Designing a nanobody against an Agromyces cupin

The target is a cupin type-2 domain-containing protein from Agromyces, possibly represented here by a single domain. The site is a set of β-strands and adjoining loops bearing both hydrophobic and polar side chains.

Target sequence: MADATHTVIATDLAALLDALPIEPGAVRSTRIHKGPGASVVRLSMDAGTVMKEHLAQAPLLVSVLDGRVALEVGGERIDLRSGGVIHIGARVPHAVEAINPSHLLLTVGERTPTAPDAAR

The binder is a nanobody (VHH) of 125 residues.

Starting sequence: EVQLVESGGGLVEAGGSLRLSCVASGLTFSKYDMAWFRQVPGQEREFVSHIDRTLGLEYYADSVKGRFTISRDNAKNAMYLQMNELKPDDTAVYYCAAVSRYLRNIDLPSNYDFWGQGTQVTVSS

Co-folded model of the target and the binder:
Amino acid sequence: MADATHTVIATDLAALLDALPIEPGAVRSTRIHKGPGASVVRLSMDAGTVMKEHLAQAPLLVSVLDGRVALEVGGERIDLRSGGVIHIGARVPHAVEAINPSHLLLTVGERTPTAPDAAR
Amino acid sequence: EVQLVESGGGLVEAGGSLRLSCVASGLTFSKYDMAWFRQVPGQEREFVSHIDRTLGLEYYADSVKGRFTISRDNAKNAMYLQMNELKPDDTAVYYCAAVSRYLRNIDLPSNYDFWGQGTQVTVSS
């Protein structure tokens, strides 16, 4: 187990979606994989919910599995639909609004070694 | 019993820095979102910062963005607030707070289930 060369995180979309259903008025998240080099998080957002401006210590890919979100980053408002993917750098502020009920997959990289104030 | 205990407050001159700590016991820290609020006597508690349990996403009130940094260390059951470029307007009692529910509004004190007793921060001009 600790020496495994690979881990199956999910075999299909239905399993990913069913693991974290949309709840009315809610933003929900759960980590579905934690490994060296990367973590994977499922996020579900009911229509109209907003994750106000925030940032993460590590770079991430935001993938829309199903639905539609508006992402605000770098002064731009970017519309992402099913299959859309955006890369967001470490400590880059962004906000997310679910236009429709939305399922997202977040792939989280390692923290950037040269991020000076991230250390504490 | 859940306990949150703040420390690190004190008196500091404007422009200075302080680091607050909040140590939790009686809960599984990794299952909680954590926040800092502050309160001036006679006023309601004001949102300062929030850090989520899943990704460590950092949220900040506009008045502290760029000056304060929230962090957490799940291994130590601790959350921190590094406060730089302190201003007299930052003078307040600072509280840590915790919640295990998913929140629509992270900036409302009534949404948090557990609170510390507070630590005083005083910034002189």
């Amino acid at each position: 187990m600790a020496d495994a060369t690979h881990t199956v995180i999910a075999t299909d979309l239905a399993a990913l979606l069913d693991a974290l259903p949309i709840e009315p008025g809610a933003v929900r998240s759960t980590r579905i994989h934690k490994g060296p080099g990367a973590s994977v998080v499922r996020l579900s957002m009911d229509a109209g919910t907003v994750m106000k401006e925030h940032l993460a210590q590590a770079p991430l890919l935001v993938s829309v599995l199903d639905g539609r979100v508006a992402l605000e980053v770098g002064g731009e408002r970017i519309d992402l639909r099913s299959g859309g993917v955006i890369h967001i750098g470490a400590r880059v502020p962004h906000a997310v609004e679910a236009i429709n009920p939305s399922h997202l997959l977040l792939t989280v990289g390692e923290r950037t070694p040269t991020a000076p104030d991230a250390a504490r | 019993e859940v306990q949150l205990v703040e420390s690190g407050g004190g008196l500091v001159e404007a422009g200075g820095s302080l680091r607050l700590s909040c140590v939790a016991s009686g809960l599984t820290f990794s299952k909680y979102d954590m926040a800092w609020f502050r309160q001036v006597p006679g006023q309601e508690r004001e949102f300062v910062s929030h850090i989520d349990r899943t990704l460590g996403l950092e949220y900040y009130a506009d008045s502290v963005k760029g000056r304060f940094t929230i962090s957490r260390d799940n291994a130590k059951n601790a959350m921190y607030l590094q406060m730089n470029e302190l201003k007299p307007d930052d003078t307040a009692v600072y509280y840590c707070a915790a919640v295990s529910r998913y929140l629509r509004n992270i900036d409302l004190p009534s949404n948090y289930d557990f609170w510390g007793q507070g630590t005083q921060v005083t910034v002189s001009s």

All structures and outcomes here come from computation, with no experimental measurement. Residues are numbered sequentially along each chain, not by an antibody scheme. Every change is in the binder, and each mutant is compared with the reference, the best design so far, beginning with the starting sequence.

1. What does p.Thr54Arg do in CDR2? Prediction: The change is predicted to impair binding severely. Binder Thr54 lies against target Ser29, Thr30 and Val41, hydrogen-bonds to Ser29 and makes a backbone hydrogen bond with Arg31. The mutant cannot be placed reliably on the target. A long, charged arginine probably fits poorly here, and the reference stays.

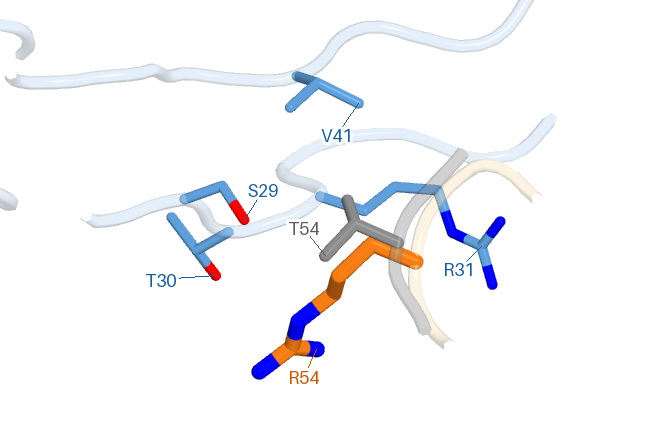
The change p.Thr54Arg beside target Ser29, Thr30, Arg31 and Val41, with the old side chain gray, the new one orange and target residues blue. Dashes in these pictures mark polar contacts in a single prediction; the description keeps to bonds found in a majority of the models.

2. How does p.Leu57Met+p.Glu58Leu fare, also in CDR2? Prediction: Predicted binding is far weaker. In the reference, binder Leu57 rests on target His54 and Ala56, while binder Glu58 pairs backbones with target Leu55, hydrogen-bonds to Gln57 and forms a salt bridge with Arg91. Leucine cannot supply glutamate's polar side-chain contacts, but with no dependable model of the complex, neither change can be singled out. Both are dropped.

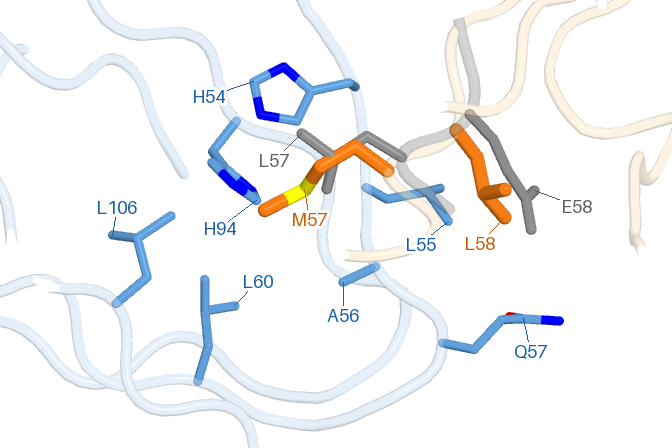
The changes p.Leu57Met+p.Glu58Leu near target His54, Leu55, Ala56 and Gln57.

3. What follows from p.Leu57Trp+p.Tyr102Leu, spanning CDR2 and CDR3? Prediction: Predicted binding is weaker, so the reference stands. Tryptophan extends the contacts of binder position 57 to target Met51 and Leu106. Binder Leu102 still touches target Arg28 but lacks tyrosine's hydrogen bond to the Ser29 backbone, and binder Thr54 stops packing against that serine. These losses may outweigh the added hydrophobic contact, or tryptophan may be too bulky.

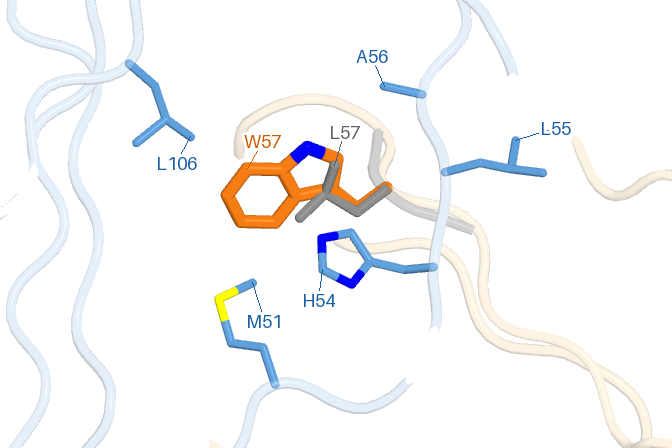
The change p.Leu57Trp with target Met51, His54, Ala56 and Leu106.

4. What is the effect of p.Thr54Ile? Prediction: It is predicted to improve binding and enters the reference. Isoleucine keeps the backbone hydrogen bond to target Arg31 and the contact with Val41, but gives up Ser29 and Thr30. Binder Tyr102 exchanges its hydrogen bond to target Ser29 for contact with Val27, and binder Asp107 loses its salt bridge to target Lys52. The contacts offer no clear explanation, though a nonpolar side chain may suit Val41 better.

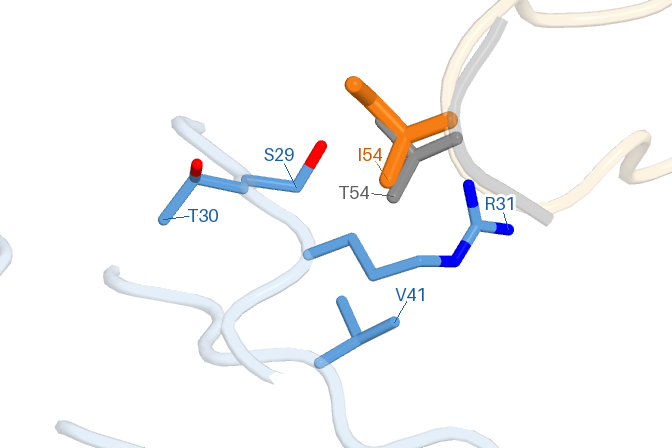
The change p.Thr54Ile among target Ser29, Thr30, Arg31 and Val41.

5. And p.Ile54Val+p.Leu57Met? Prediction: The pair is predicted to impair binding and is set aside. Binder Val54 adds packing on target Thr30 and Arg31, and binder Met57 touches target His54 and Ala56 as leucine does. Binder Tyr102 even regains its contacts with target Arg28 and Ser29. These gains do not explain the outcome, although methionine's flexibility could carry a cost.

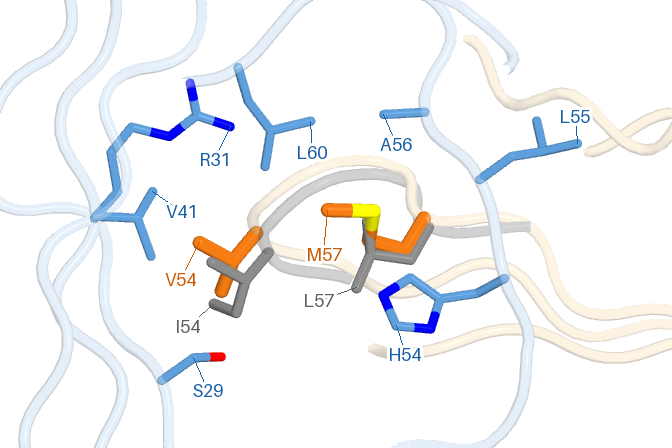
The changes p.Ile54Val+p.Leu57Met near target Arg31, Val41, His54 and Ala56.

6. What happens with p.Leu55Ile+p.Asn111Asp, in CDR2 and CDR3? Prediction: Predicted binding is stronger, and both changes are carried forward. Binder Ile55 keeps leucine's contact with target Val41 but not with Val108, and binder Glu58 loses its salt bridge to target Arg91. Binder position 111 has no lasting target contact before or after. The contacts leave the gain unexplained; isoleucine's more restricted shape or the added negative charge might contribute.

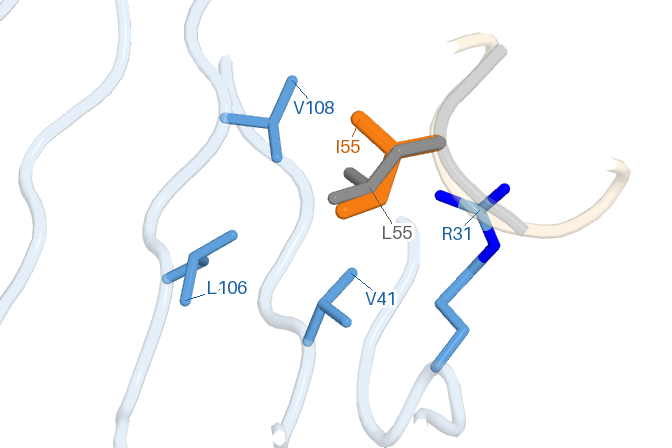
The change p.Leu55Ile beside target Val41, Leu106 and Val108.

7. How does p.Leu57Arg+p.Tyr102Lys compare? Prediction: Predicted binding falls sharply, and neither change is kept. Arginine adds target Met51 to leucine's contact with His54. Lysine only grazes target Val27, where tyrosine packs against both Ala26 and Val27, and binder Ile55 loses target Val41. Both changes bring positive charge to largely nonpolar surfaces, a plausible mismatch.

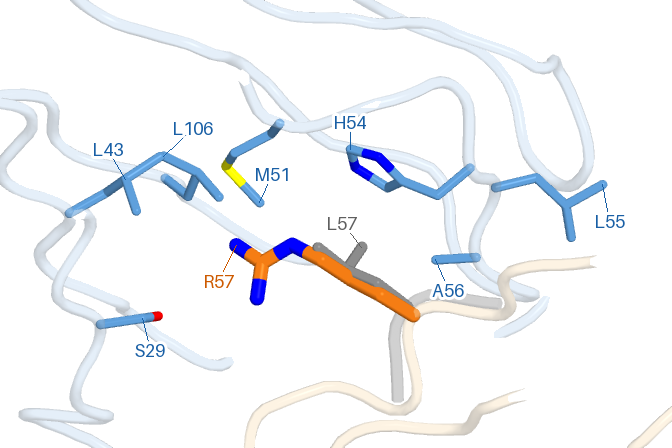
The change p.Leu57Arg with target Met51, His54 and Leu106.

8. What does p.Glu58Leu+p.Tyr102Phe do? Prediction: It is predicted to impair binding greatly, leaving the reference as it is. Binder Leu58 preserves the backbone pairing with target Leu55 but cannot hydrogen-bond to Gln57 as glutamate does. Binder Phe102 keeps target Val27 and loses Ala26. Binder Tyr59 also leaves target Lys52, although binder Asp107 regains that lysine and binder Ile54 gains target Arg31. Each change removes a polar group, and either loss could matter.

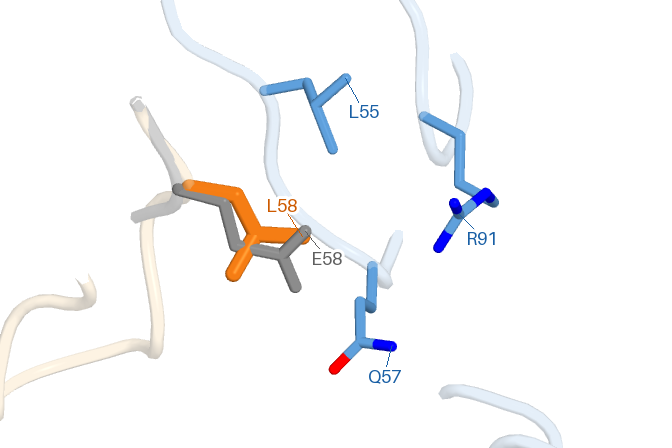
The change p.Glu58Leu near target Leu55, Gln57 and Arg91.

9. What about p.Leu57Gln alone? Prediction: Predicted binding is much weaker, so leucine stays. Glutamine keeps the contact with target His54 and adds a hydrogen bond to it, while binder Ile55 loses target Val41. The new bond apparently cannot compensate for giving up a hydrophobic side chain.

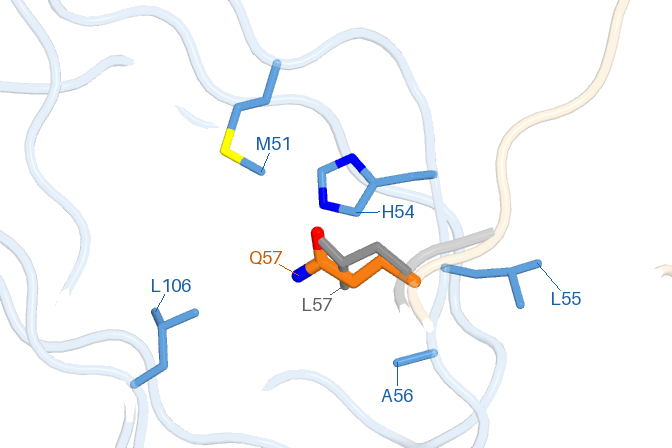
The change p.Leu57Gln beside target Met51, His54 and Ala56.

10. How does p.Leu57Arg+p.Tyr59Lys fare within CDR2? Prediction: The pair is predicted to impair binding heavily and is discarded. In the reference, binder Leu57 touches target His54 and binder Tyr59 lies along target Lys52, Glu53 and His54. The mutant yields no trustworthy arrangement of the complex. Replacing both side chains with flexible, positive ones near target Lys52 may disrupt the fit.

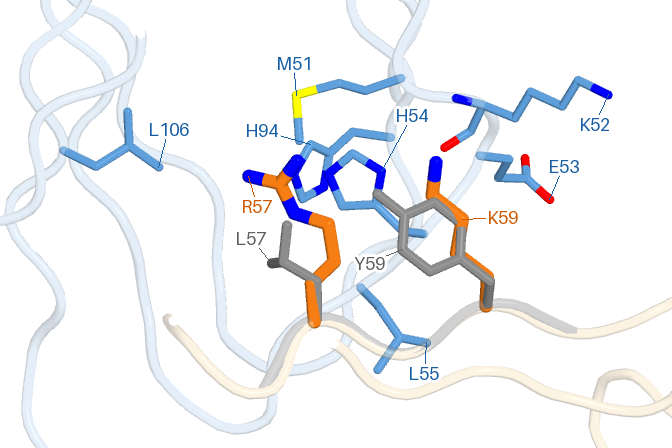
The changes p.Leu57Arg+p.Tyr59Lys, overlaid on the reference's pose, with target Met51, Lys52, Glu53 and His54.

11. What is the effect of p.Tyr59Gln? Prediction: Predicted binding is far weaker, and tyrosine is retained. Glutamine touches only target His54, giving up Lys52 and Glu53, and binder Ile55 again loses target Val41. The broad aromatic ring seems to cover this target loop in a way a slim amide cannot.

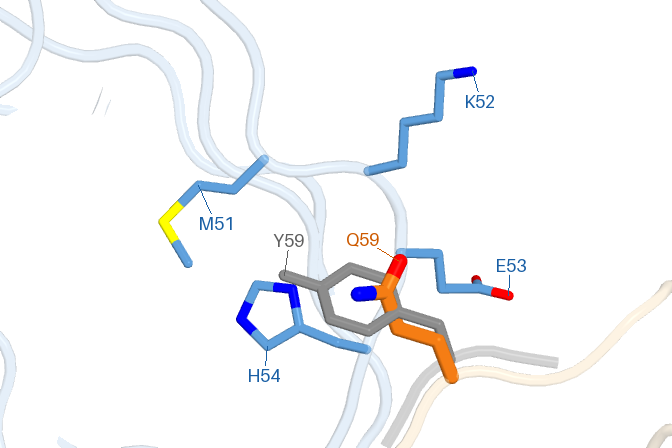
The change p.Tyr59Gln alongside target Lys52, Glu53 and His54.

12. What follows from p.Ile54Val+p.Leu57Phe? Prediction: Together they are predicted to improve binding, and both join the reference. Binder Val54 packs against target Ser29, Thr30 and Arg31 as well as Val41, keeping the backbone hydrogen bond. Where leucine touches only target His54, binder Phe57 also reaches Met51, Ala56, Leu60 and Leu106. Filling this hydrophobic pocket is a likely benefit, especially as Val54 fares poorly with Met57, but neither change is tested alone.

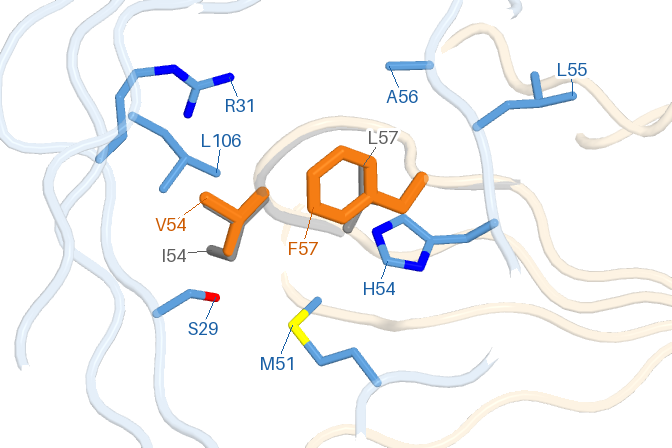
The changes p.Ile54Val+p.Leu57Phe with target Ser29, Arg31, Met51, His54, Ala56 and Leu106.

13. And p.Ile55Leu+p.Tyr102Asn? Prediction: Predicted binding drops steeply, so the reference holds. Binder Ile55 now touches target Val41 and Val108, and leucine adds Leu106. Asparagine, however, only brushes target Val27 and Arg28, where tyrosine rests on Ala26 and Val27. The lost ring is a plausible cause, though leucine may share responsibility.

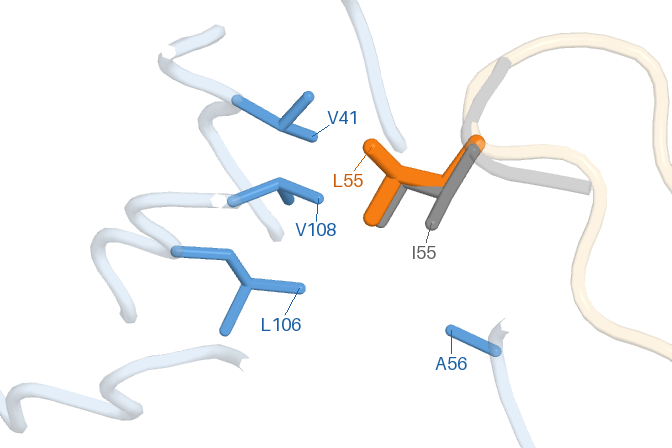
The change p.Ile55Leu near target Val41, Leu106 and Val108.

14. What does p.Phe57His do? Prediction: This change is predicted to impair binding strongly and is not kept. Histidine retains target His54 and Ala56 but loses Met51, Leu60 and Leu106. Its smaller, polar ring appears to leave the hydrophobic part of the pocket unfilled.

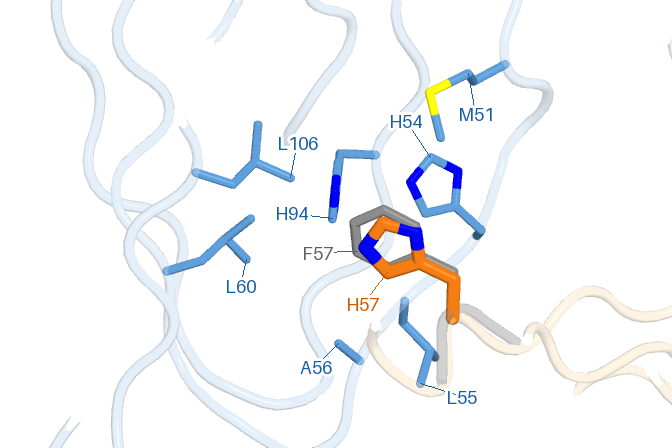
The change p.Phe57His among target Met51, His54, Ala56, Leu60 and Leu106.

15. How does p.Phe57Tyr compare? Prediction: Predicted binding is weaker, and phenylalanine stays. Tyrosine keeps target Met51, His54 and Ala56, gains Leu55 and hydrogen-bonds to His94, but loses Leu60 and Leu106. Binder Tyr102 adds a hydrogen bond to the backbone of target Val27. The new hydroxyl may draw the ring away from the pocket's leucines, costing more than the hydrogen bonds return.

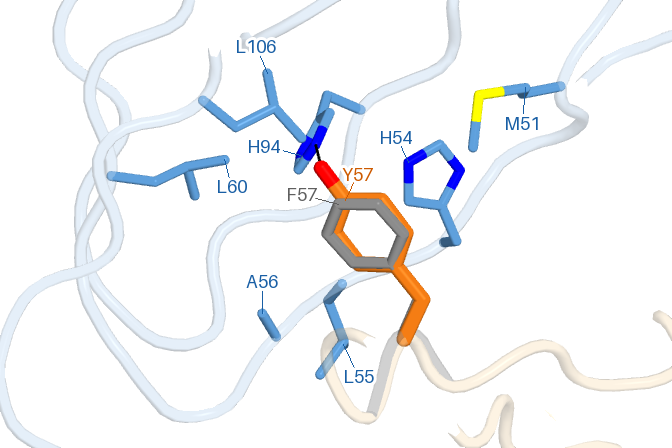
The change p.Phe57Tyr with target Met51, His54, Leu60, His94 and Leu106.

The best design overall is mutant 12, which differs from the start by p.Thr54Val+p.Leu55Ile+p.Leu57Phe+p.Asn111Asp. Its predicted binding is far stronger than the starting design's, and its interface is modelled with confidence.

Final sequence: EVQLVESGGGLVEAGGSLRLSCVASGLTFSKYDMAWFRQVPGQEREFVSHIDRVIGFEYYADSVKGRFTISRDNAKNAMYLQMNELKPDDTAVYYCAAVSRYLRNIDLPSDYDFWGQGTQVTVSS

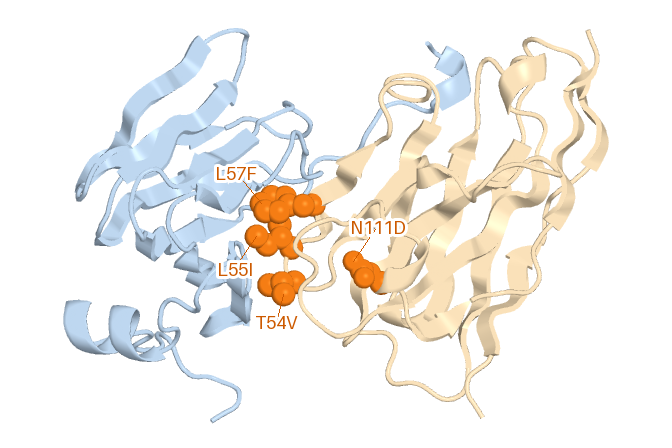
The whole final complex, with the target pale blue, the binder pale orange and the side chains that differ from the start as orange spheres.

For this target, the predictions favor an interface carried mainly by CDR2. Binder position 54 suits a compact, branched, nonpolar residue against target Val41, with a backbone hydrogen bond to Arg31. Isoleucine at binder position 55 covers target Val41 and Val108, though its benefit is not separated from that of binder Asp111. At binder position 57, phenylalanine best suits the pocket of target Met51, His54, Ala56, Leu60 and Leu106.

The predictions also favor keeping binder Glu58 against target Leu55 and Gln57, binder Tyr59 over target Lys52 and His54, and binder Tyr102 on target Ala26 and Val27, although positions 58 and 102 are only tested alongside other changes. Two untested contacts complete the interface: binder Lys65, in the framework, forms a salt bridge with target Glu53, and binder Arg104, in CDR3, hydrogen-bonds to the backbone of target Gly25. The predictions weigh against positive charge at binder positions 54, 57, 59 and 102, against losing either tyrosine, and against trading hydrophobic packing at position 57 for a hydrogen bond.